Nanobody mutations against an HPr domain-containing protein

The target was an HPr domain-containing protein from unclassified Candidatus Omnitrophota.

Target sequence: MKVKKKMRVRAKLGLHARPAAMFVEAANKFISKIRVRKDDLVVDGKSILNILMLGVECGDEILVEAEGEDAHQAVETLQEIVDKEDV

Starting nanobody, numbered sequentially like the target: DVQLVESGGGLVHPGGSLRLSCAASGRTVNFAAMGWFRQAPGKDREFVAAIRRDEITKYYADSVQGRFTISRDNDKNSVYLQMNSLKPEDTAVYYCAALEALRRGSDRVVDEYWGRGTQVTVSS

Predicted starting complex, target first:
């Protein structure tokens, strides 16, 4: 099962610091493989160093792709994290 | 190809300081990011600190914020971790990591490189 979804990052710090840690922690709870794309760069969504390298700022769009038996639940959970403004 | 070699580990009393170094050798690479991870016996490897290519943008795990400082020297392909106010819970093998972005068709993908680790022991 493969699920892709565009997400606009609402956190004021983008996917840096605590929002990045929250994203990666959540992604690691799922069996699915998680990939995150910004522009032409594709990284492992379960790796904090990968997420930090991606350079996602507030207001940026990313493509989150999950592949596995829990892919739908993974994308839903990650969307909730990316939607938070106060992180 | 590319090898990461950590140094500077050792035994220190609580409250002490250590400075870790990690040098990359082999092919010339301007890493997009470099960082430090650690693994205590019986625990999962955990993130400690990271620094981007700009040498300014830095990230820290909550457990080390304010005590550890990451820096890098792009000219020497090296990353450093200054560890102050060390606690017994900081005892671990510390690993250097670096990320290289590579072209794969119309995409860039990421290769990760890891060092062999250096032991840090904080004991009273």
């Amino acid at each position: 099962m493969k699920v892709k979804k565009k997400m606009r990052v609402r956190a004021k710090l983008g996917l840096h610091a605590r929002p990045a840690a929250m994203f990666v922690e959540a992604a690691n709870k799922f069996i699915s493989k998680i990939r995150v794309r910004k522009d032409d760069l594709v990284v492992d969504g379960k790796s904090i160093l990968n997420i930090l390298m991606l350079g996602v700022e507030c207001g940026d769009e990313i493509l989150v792709e999950a592949e596995g038996e829990d892919a739908h639940q993974a994308v839903e959970t990650l969307q909730e994290i990316v939607d938070k403004e106060d992180v | 190809d590319v090898q990461l070699v950590e140094s500077g580990g050792g035994l220190v009393h609580p409250g002490g300081s250590l400075r870790l170094s990690c040098a990359a050798s082999g092919r010339t690479v301007n890493f997009a990011a470099m960082g430090w991870f650690r693994q205590a016996p019986g625990k999962d490897r955990e993130f400690v600190a990271a620094i981007r290519r700009d040498e300014i943008t830095k990230y820290y795990a909550d457990s080390v914020q304010g005590r550890f400082t990451i820096s890098r020297d792009n000219d020497k392909n090296s990353v450093y971790l200054q560890m102050n106010s060390l606690k017994p819970e900081d005892t671990a093998v510390y690993y250097c990591a670096a990320l290289e972005a590579l072209r794969r068709g119309s995409d860039r993908v990421v290769d990760e490189y890891w060092g062999r680790g250096t032991q840090v022991t904080v004991s009273s």

All structures and effects on binding described here were computed, and none has been tested by experiment.

The first mutant combined R103->H and R108->K in CDR3, and the modelled interface deteriorated. Both arginines had formed salt bridges with target D40, and R108 had also hydrogen-bonded, backbone to backbone, with target D40 and V42. H103 found no stable partner, K108 only grazed V42, and the nanobody shifted on the target. Keeping a positive charge at 108 did not preserve the arrangement, although either mutation could have upset it. The starting design remained the template.

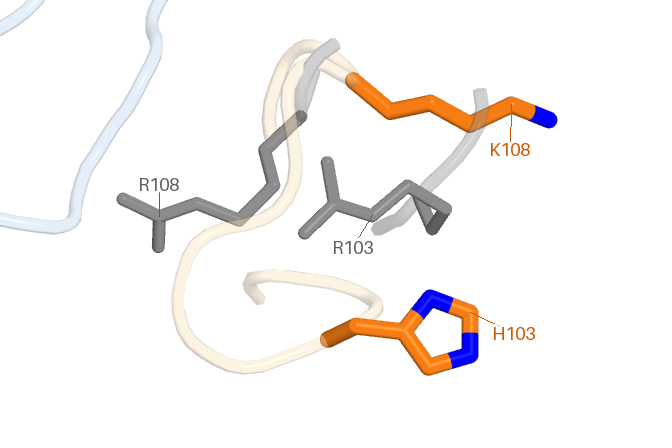
R108->K and R103->H, with the old binder laid onto the new pose, old side chains gray and new ones orange; target residues, blue in close-ups, are too distant to appear here. In every panel, a dashed line is a polar contact in that particular model; only those that persist from model to model count as bonds in the text.

On its own, R103->G was expected to reduce affinity. Glycine has no side chain to pair with target D40, so the salt bridge disappeared. Binder R52 gained contacts with target M53 and L54, while binder Y59 lost its hydrogen bond to target H16. The missing charge pair or a floppier CDR3 could explain the decline.

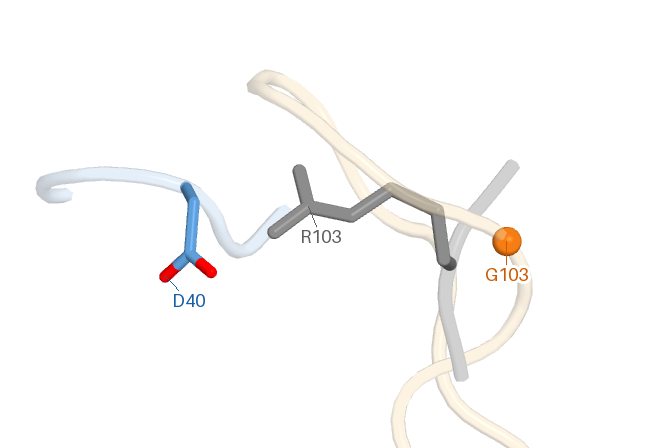
R103->G beside target D40.

With V109->T and V110->L in CDR3, the modelled interface improved. Binder V110 had packed only against M53 of the target helix, whereas the longer leucine also reached N50 and the strand residues L41 and V43. T109, like the valine before it, merely brushed the strand. Fuller packing between helix and strand was a plausible reason, but the mutations were not tried separately. This mutant became the template.

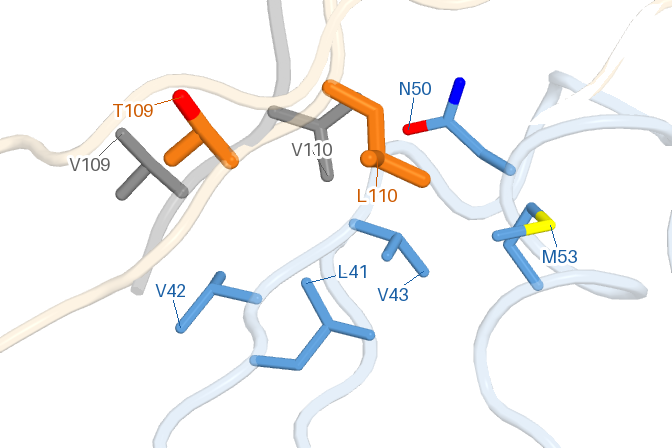
V110->L and V109->T with target L41, V42, V43, N50 and M53.

Next came A33->M in CDR1, which was expected to enhance affinity. In the template, the small alanine touched only target M53. Methionine spread across L49, L52 and M53, and its long, flexible, nonpolar side chain probably suited this greasy face of the helix. Binder R52 also gained a hydrogen bond to the backbone of target M53, though a salt bridge between binder D62 and target R18 was lost. M33 was carried forward.

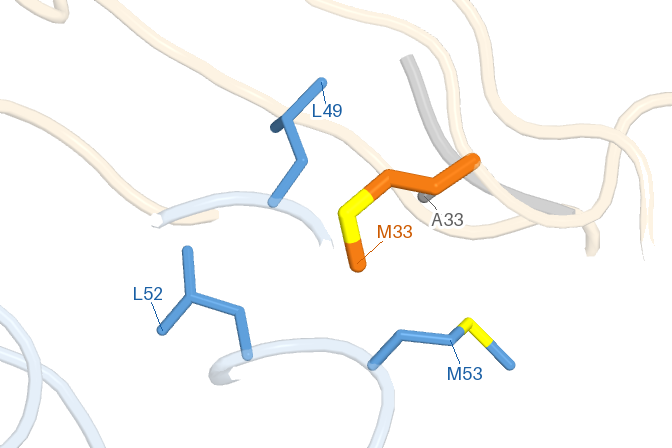
A33->M against target L49, L52 and M53.

Combining Y59->F in CDR2 with S106->R and L110->I in CDR3 made the modelled interface deteriorate. F59 still packed against target L52, and R106 stayed at the fringe of target D40 without forming a salt bridge. I110 no longer reached target V43, and binder M33 lost touch with target L49. Thinner hydrophobic packing may have been the cost, and the template was retained.

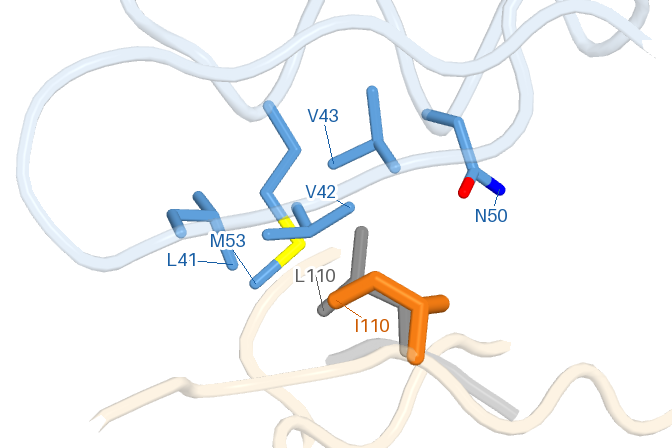
L110->I with target L41, V42, V43, N50 and M53.

The CDR3 mutation D107->E left predicted affinity essentially unchanged. Glutamate kept both the salt bridge with target R37 and the packing against target V42. The site apparently accommodated an acid of either length, and D107 stayed in the template.

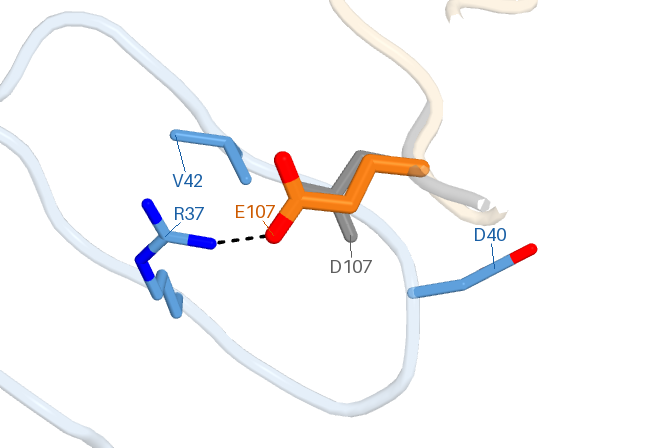
D107->E near target R37, D40 and V42.

A mutant carrying M33->L, T109->V and L110->V was expected to reduce affinity. Leucine at 33 held on to target L49 and M53 but missed L52, and valine at 110 gave up target L41. Position 109 remained marginal, while binder R52 stopped packing against target M53. The shorter reach at 33 fitted the earlier gain from methionine, but the loss could not be assigned to one mutation. None of these changes was kept.

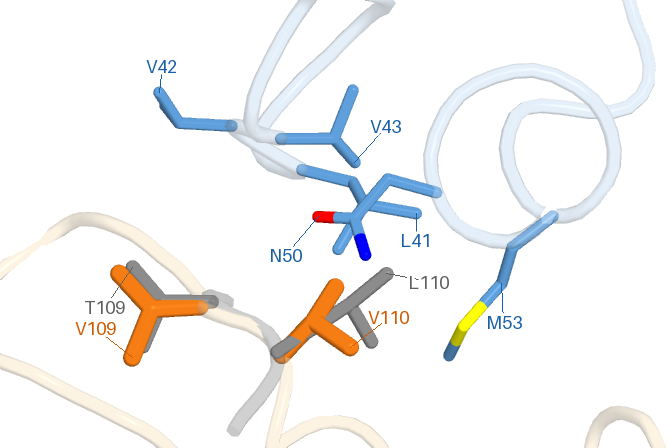
L110->V and T109->V with target L41, V42, V43, N50 and M53.

When R103->A, D107->F and R108->G were introduced together, the modelled interface deteriorated sharply. This stripped CDR3 of its salt bridges to target D40 and R37, and the backbone hydrogen bonds at 108 vanished too. F107 only skimmed target D40, and G108 hardly met V42. The loop had probably lost both the charges that matched this edge of the target and the shape needed to lie along it.

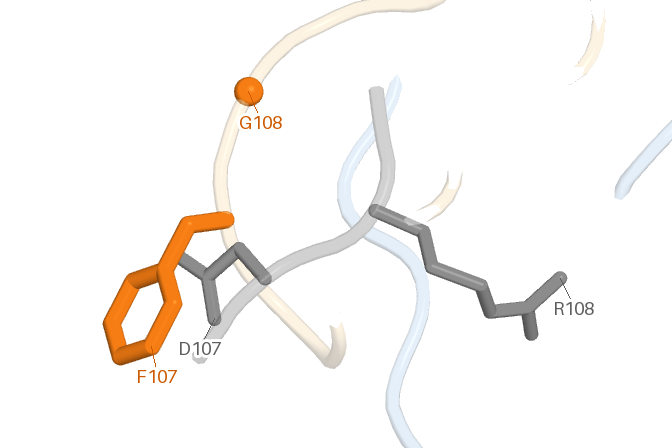
R108->G and D107->F, with the old binder laid onto the new pose and no target residue near enough to draw.

A32->P in CDR1, paired with S106->G in CDR3, made little difference to the modelled interface. Proline rested on target M53 as alanine had, and glycine was as peripheral to target D40 as serine. The salt bridge between binder D62 and target R18 reappeared without a clear benefit. The template stayed as it was.

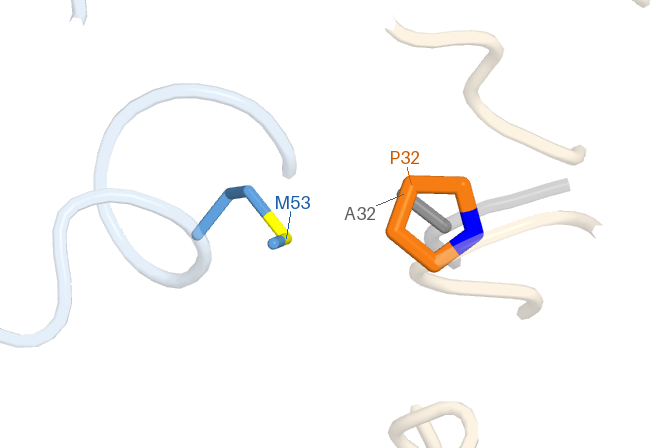
A32->P next to target M53.

Y59->L and R108->L together were expected to reduce affinity. L59 preserved the packing against target L52. L108 kept the backbone hydrogen bonds to target D40 and V42 and still lay against D40 and L41, but a neutral side chain could not form the salt bridge with D40. That was the most visible loss, though the smaller residue at 59 may also have contributed.

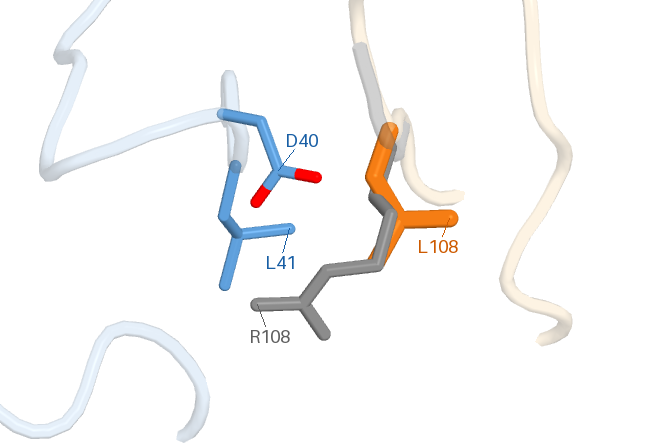
R108->L beside target D40 and L41.

With S106->Y, the modelled interface held steady. Despite its size, tyrosine made no more than the glancing contact with target D40 that serine had made. Position 106 seemed to lie too far toward the rim for extra bulk to matter, and the mutation was not adopted.

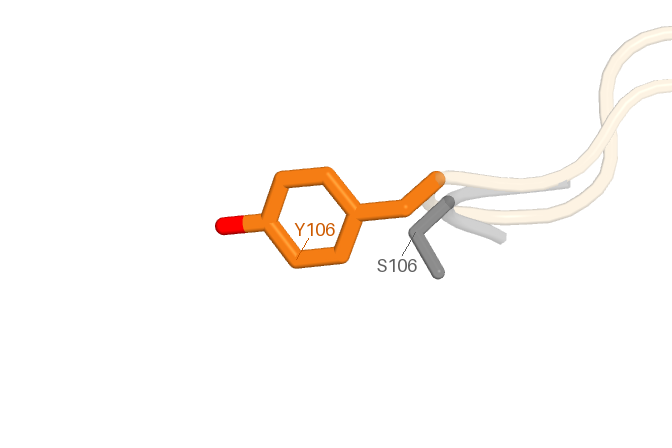
S106->Y, with no target residue near enough to draw.

The modelled interface deteriorated with R52->L in CDR2 and L99->T in CDR3. Binder R52 had donated hydrogen bonds to the backbone of target L52 and M53, which a leucine side chain cannot do, and its replacement scarcely reached M53. The smaller, more polar T99 kept target L49 but lost M53. Both mutations withdrew contacts from the same methionine, so either or both could have been responsible.

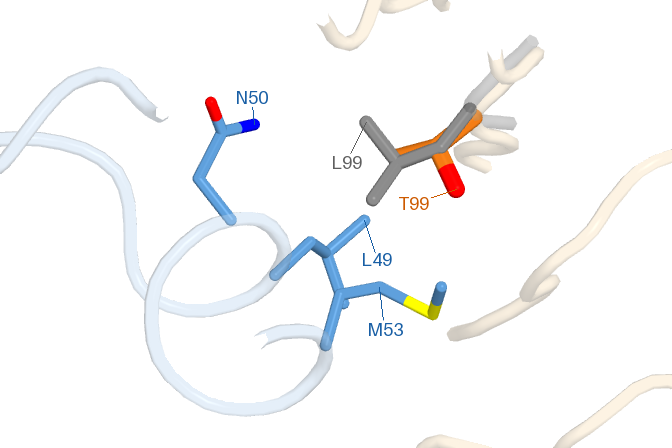
L99->T with target L49, N50 and M53.

The combination of A32->P, L110->V and D111->K was expected to enhance affinity. P32 packed against target M53 as alanine had, V110 kept target V43, N50 and M53 while giving up L41, and neither residue at CDR3 position 111 had a lasting target contact. These contacts did not explain the gain. An effect on loop shape or overall charge was possible, and leucine at 110 was evidently not essential. The mutant became the template, with all three mutations carried forward.

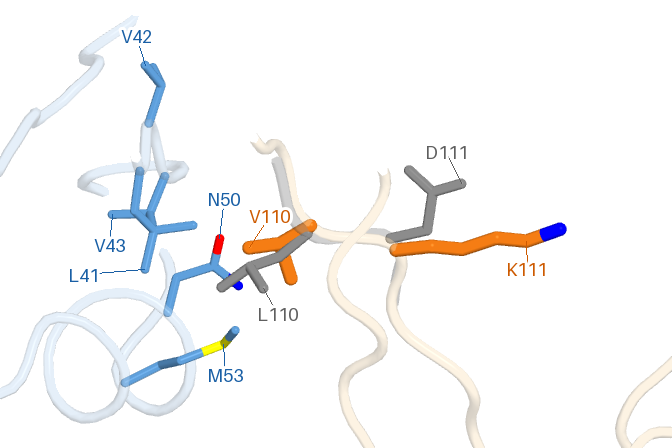
L110->V and D111->K with target L41, V42, V43, N50 and M53.

R108->N alone caused the modelled interface to deteriorate. Asparagine preserved the backbone hydrogen bonds to target D40 and V42 and offered its own hydrogen bond to D40, but the salt bridge and the packing against D40 and L41 were gone. Taken with the lysine, glycine and leucine mutants, this suggested that the site favored arginine's particular combination of length, charge and hydrogen-bonding geometry.

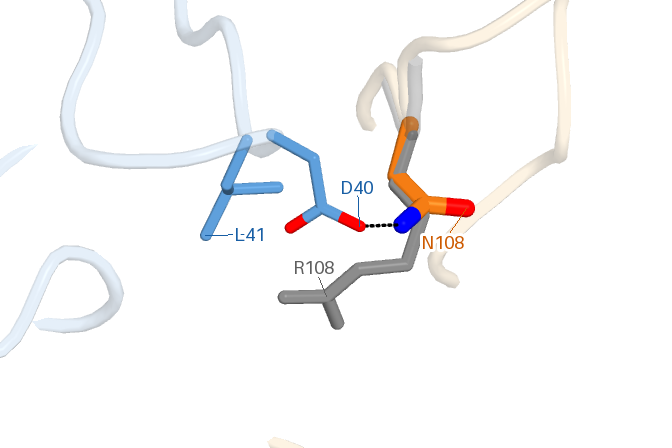
R108->N beside target D40 and L41.

L99->F was expected to reduce affinity greatly. Leucine had packed against target L49 and M53, but phenylalanine retained only L49. Binder R52 also lost its packing and backbone hydrogen bond with target M53, and binder E112 lost its hydrogen bond to target S47. The rigid ring probably fitted poorly against the helix and disturbed its neighbors. Since threonine had also missed M53, leucine's size and shape appeared to matter.

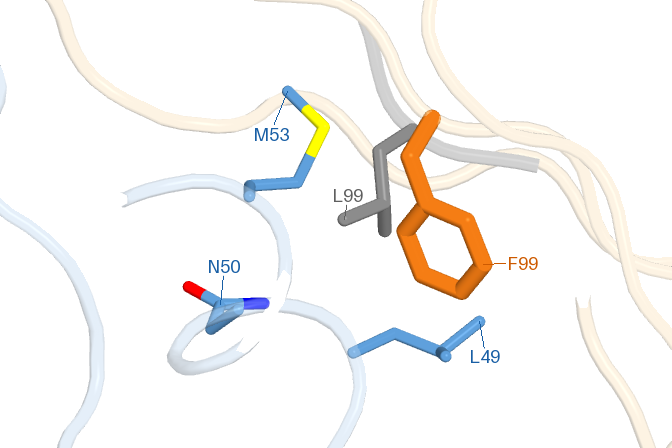
L99->F with target L49, N50 and M53.

For P32->D, Y59->E and D107->S together, predicted affinity stayed about level. D32 still touched target M53, and E59 kept the packing against target H16 and L52 while adding a hydrogen bond to the backbone of A17. S107 lost the salt bridge to target R37 and only brushed the strand. Either gain and loss offset each other, or these positions were fairly tolerant. The template was not replaced.

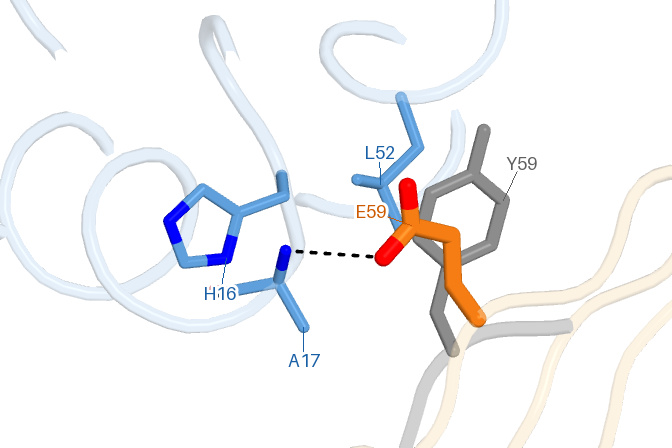
Y59->E with target H16, A17 and L52.

L99->F, R108->L and T109->P, all in CDR3, were expected to reduce affinity severely. No reliable binding pose emerged, so new contacts could not be read. The mutant replaced the leucine that had packed against target L49 and M53 and the arginine that had paired with target D40, both sensitive positions in earlier mutants. Proline may have further constrained the loop, but its share was unknown.

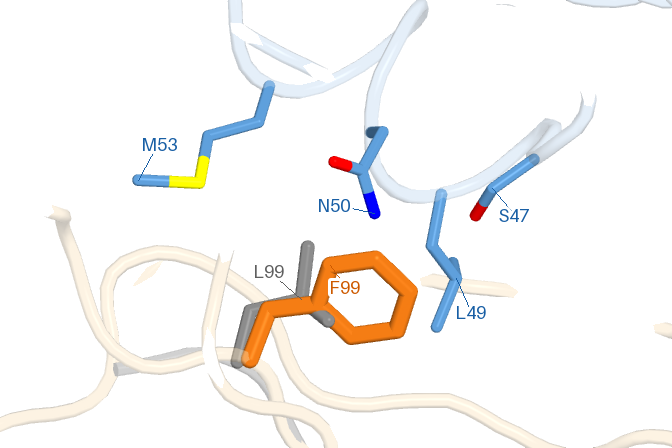
L99->F, with the mutant laid onto the earlier design's pose, near target S47, L49, N50 and M53.

The best design was therefore the template carrying A32->P, A33->M, V109->T and D111->K, with position 110 back at its original valine. Its interface was modelled with confidence, and its predicted binding was far better than that of the starting nanobody.

Final sequence: DVQLVESGGGLVHPGGSLRLSCAASGRTVNFPMMGWFRQAPGKDREFVAAIRRDEITKYYADSVQGRFTISRDNDKNSVYLQMNSLKPEDTAVYYCAALEALRRGSDRTVKEYWGRGTQVTVSS

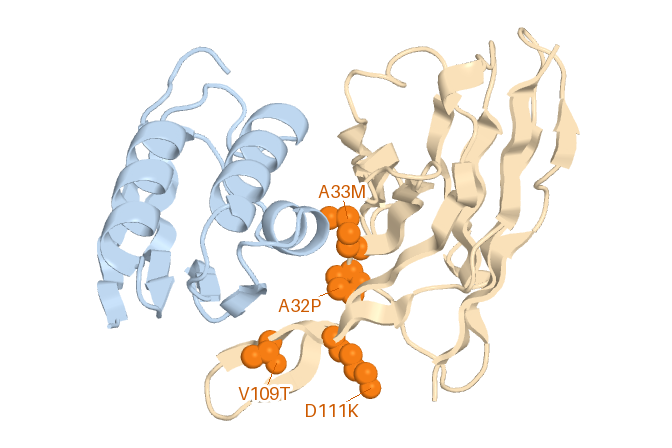
The whole final complex, with the target pale blue, the binder pale orange and side chains that differ from the start shown as orange spheres.

Overall, the predictions favored close nonpolar cover of the target helix at I48, L49, L52 and M53. On the binder, this came from flexible methionine at 33, leucine at 99, the framework aromatics F37 and F47, and an aliphatic residue at 110 reaching toward target V43. Methionine at 33 was the only gain traced to a single mutation. Around this core, binder R52 hydrogen-bonded to the helix backbone and binder E112 to target S47 and N50.

At the neighboring strand, the predictions favored arginine at binder position 108, pairing backbones with target D40 and V42 while forming a salt bridge with D40. R103 was also worth keeping, although its salt bridge was not seen in the final model. Either acid at 107 matched target R37, with less evidence that this pairing was needed, and binder positions 32, 59 and 106 appeared more permissive. The changes to avoid were an aromatic ring at 99, replacement of R108, and combinations that removed the CDR3 charges facing target D40 and R37 or pulled side chains away from target M53.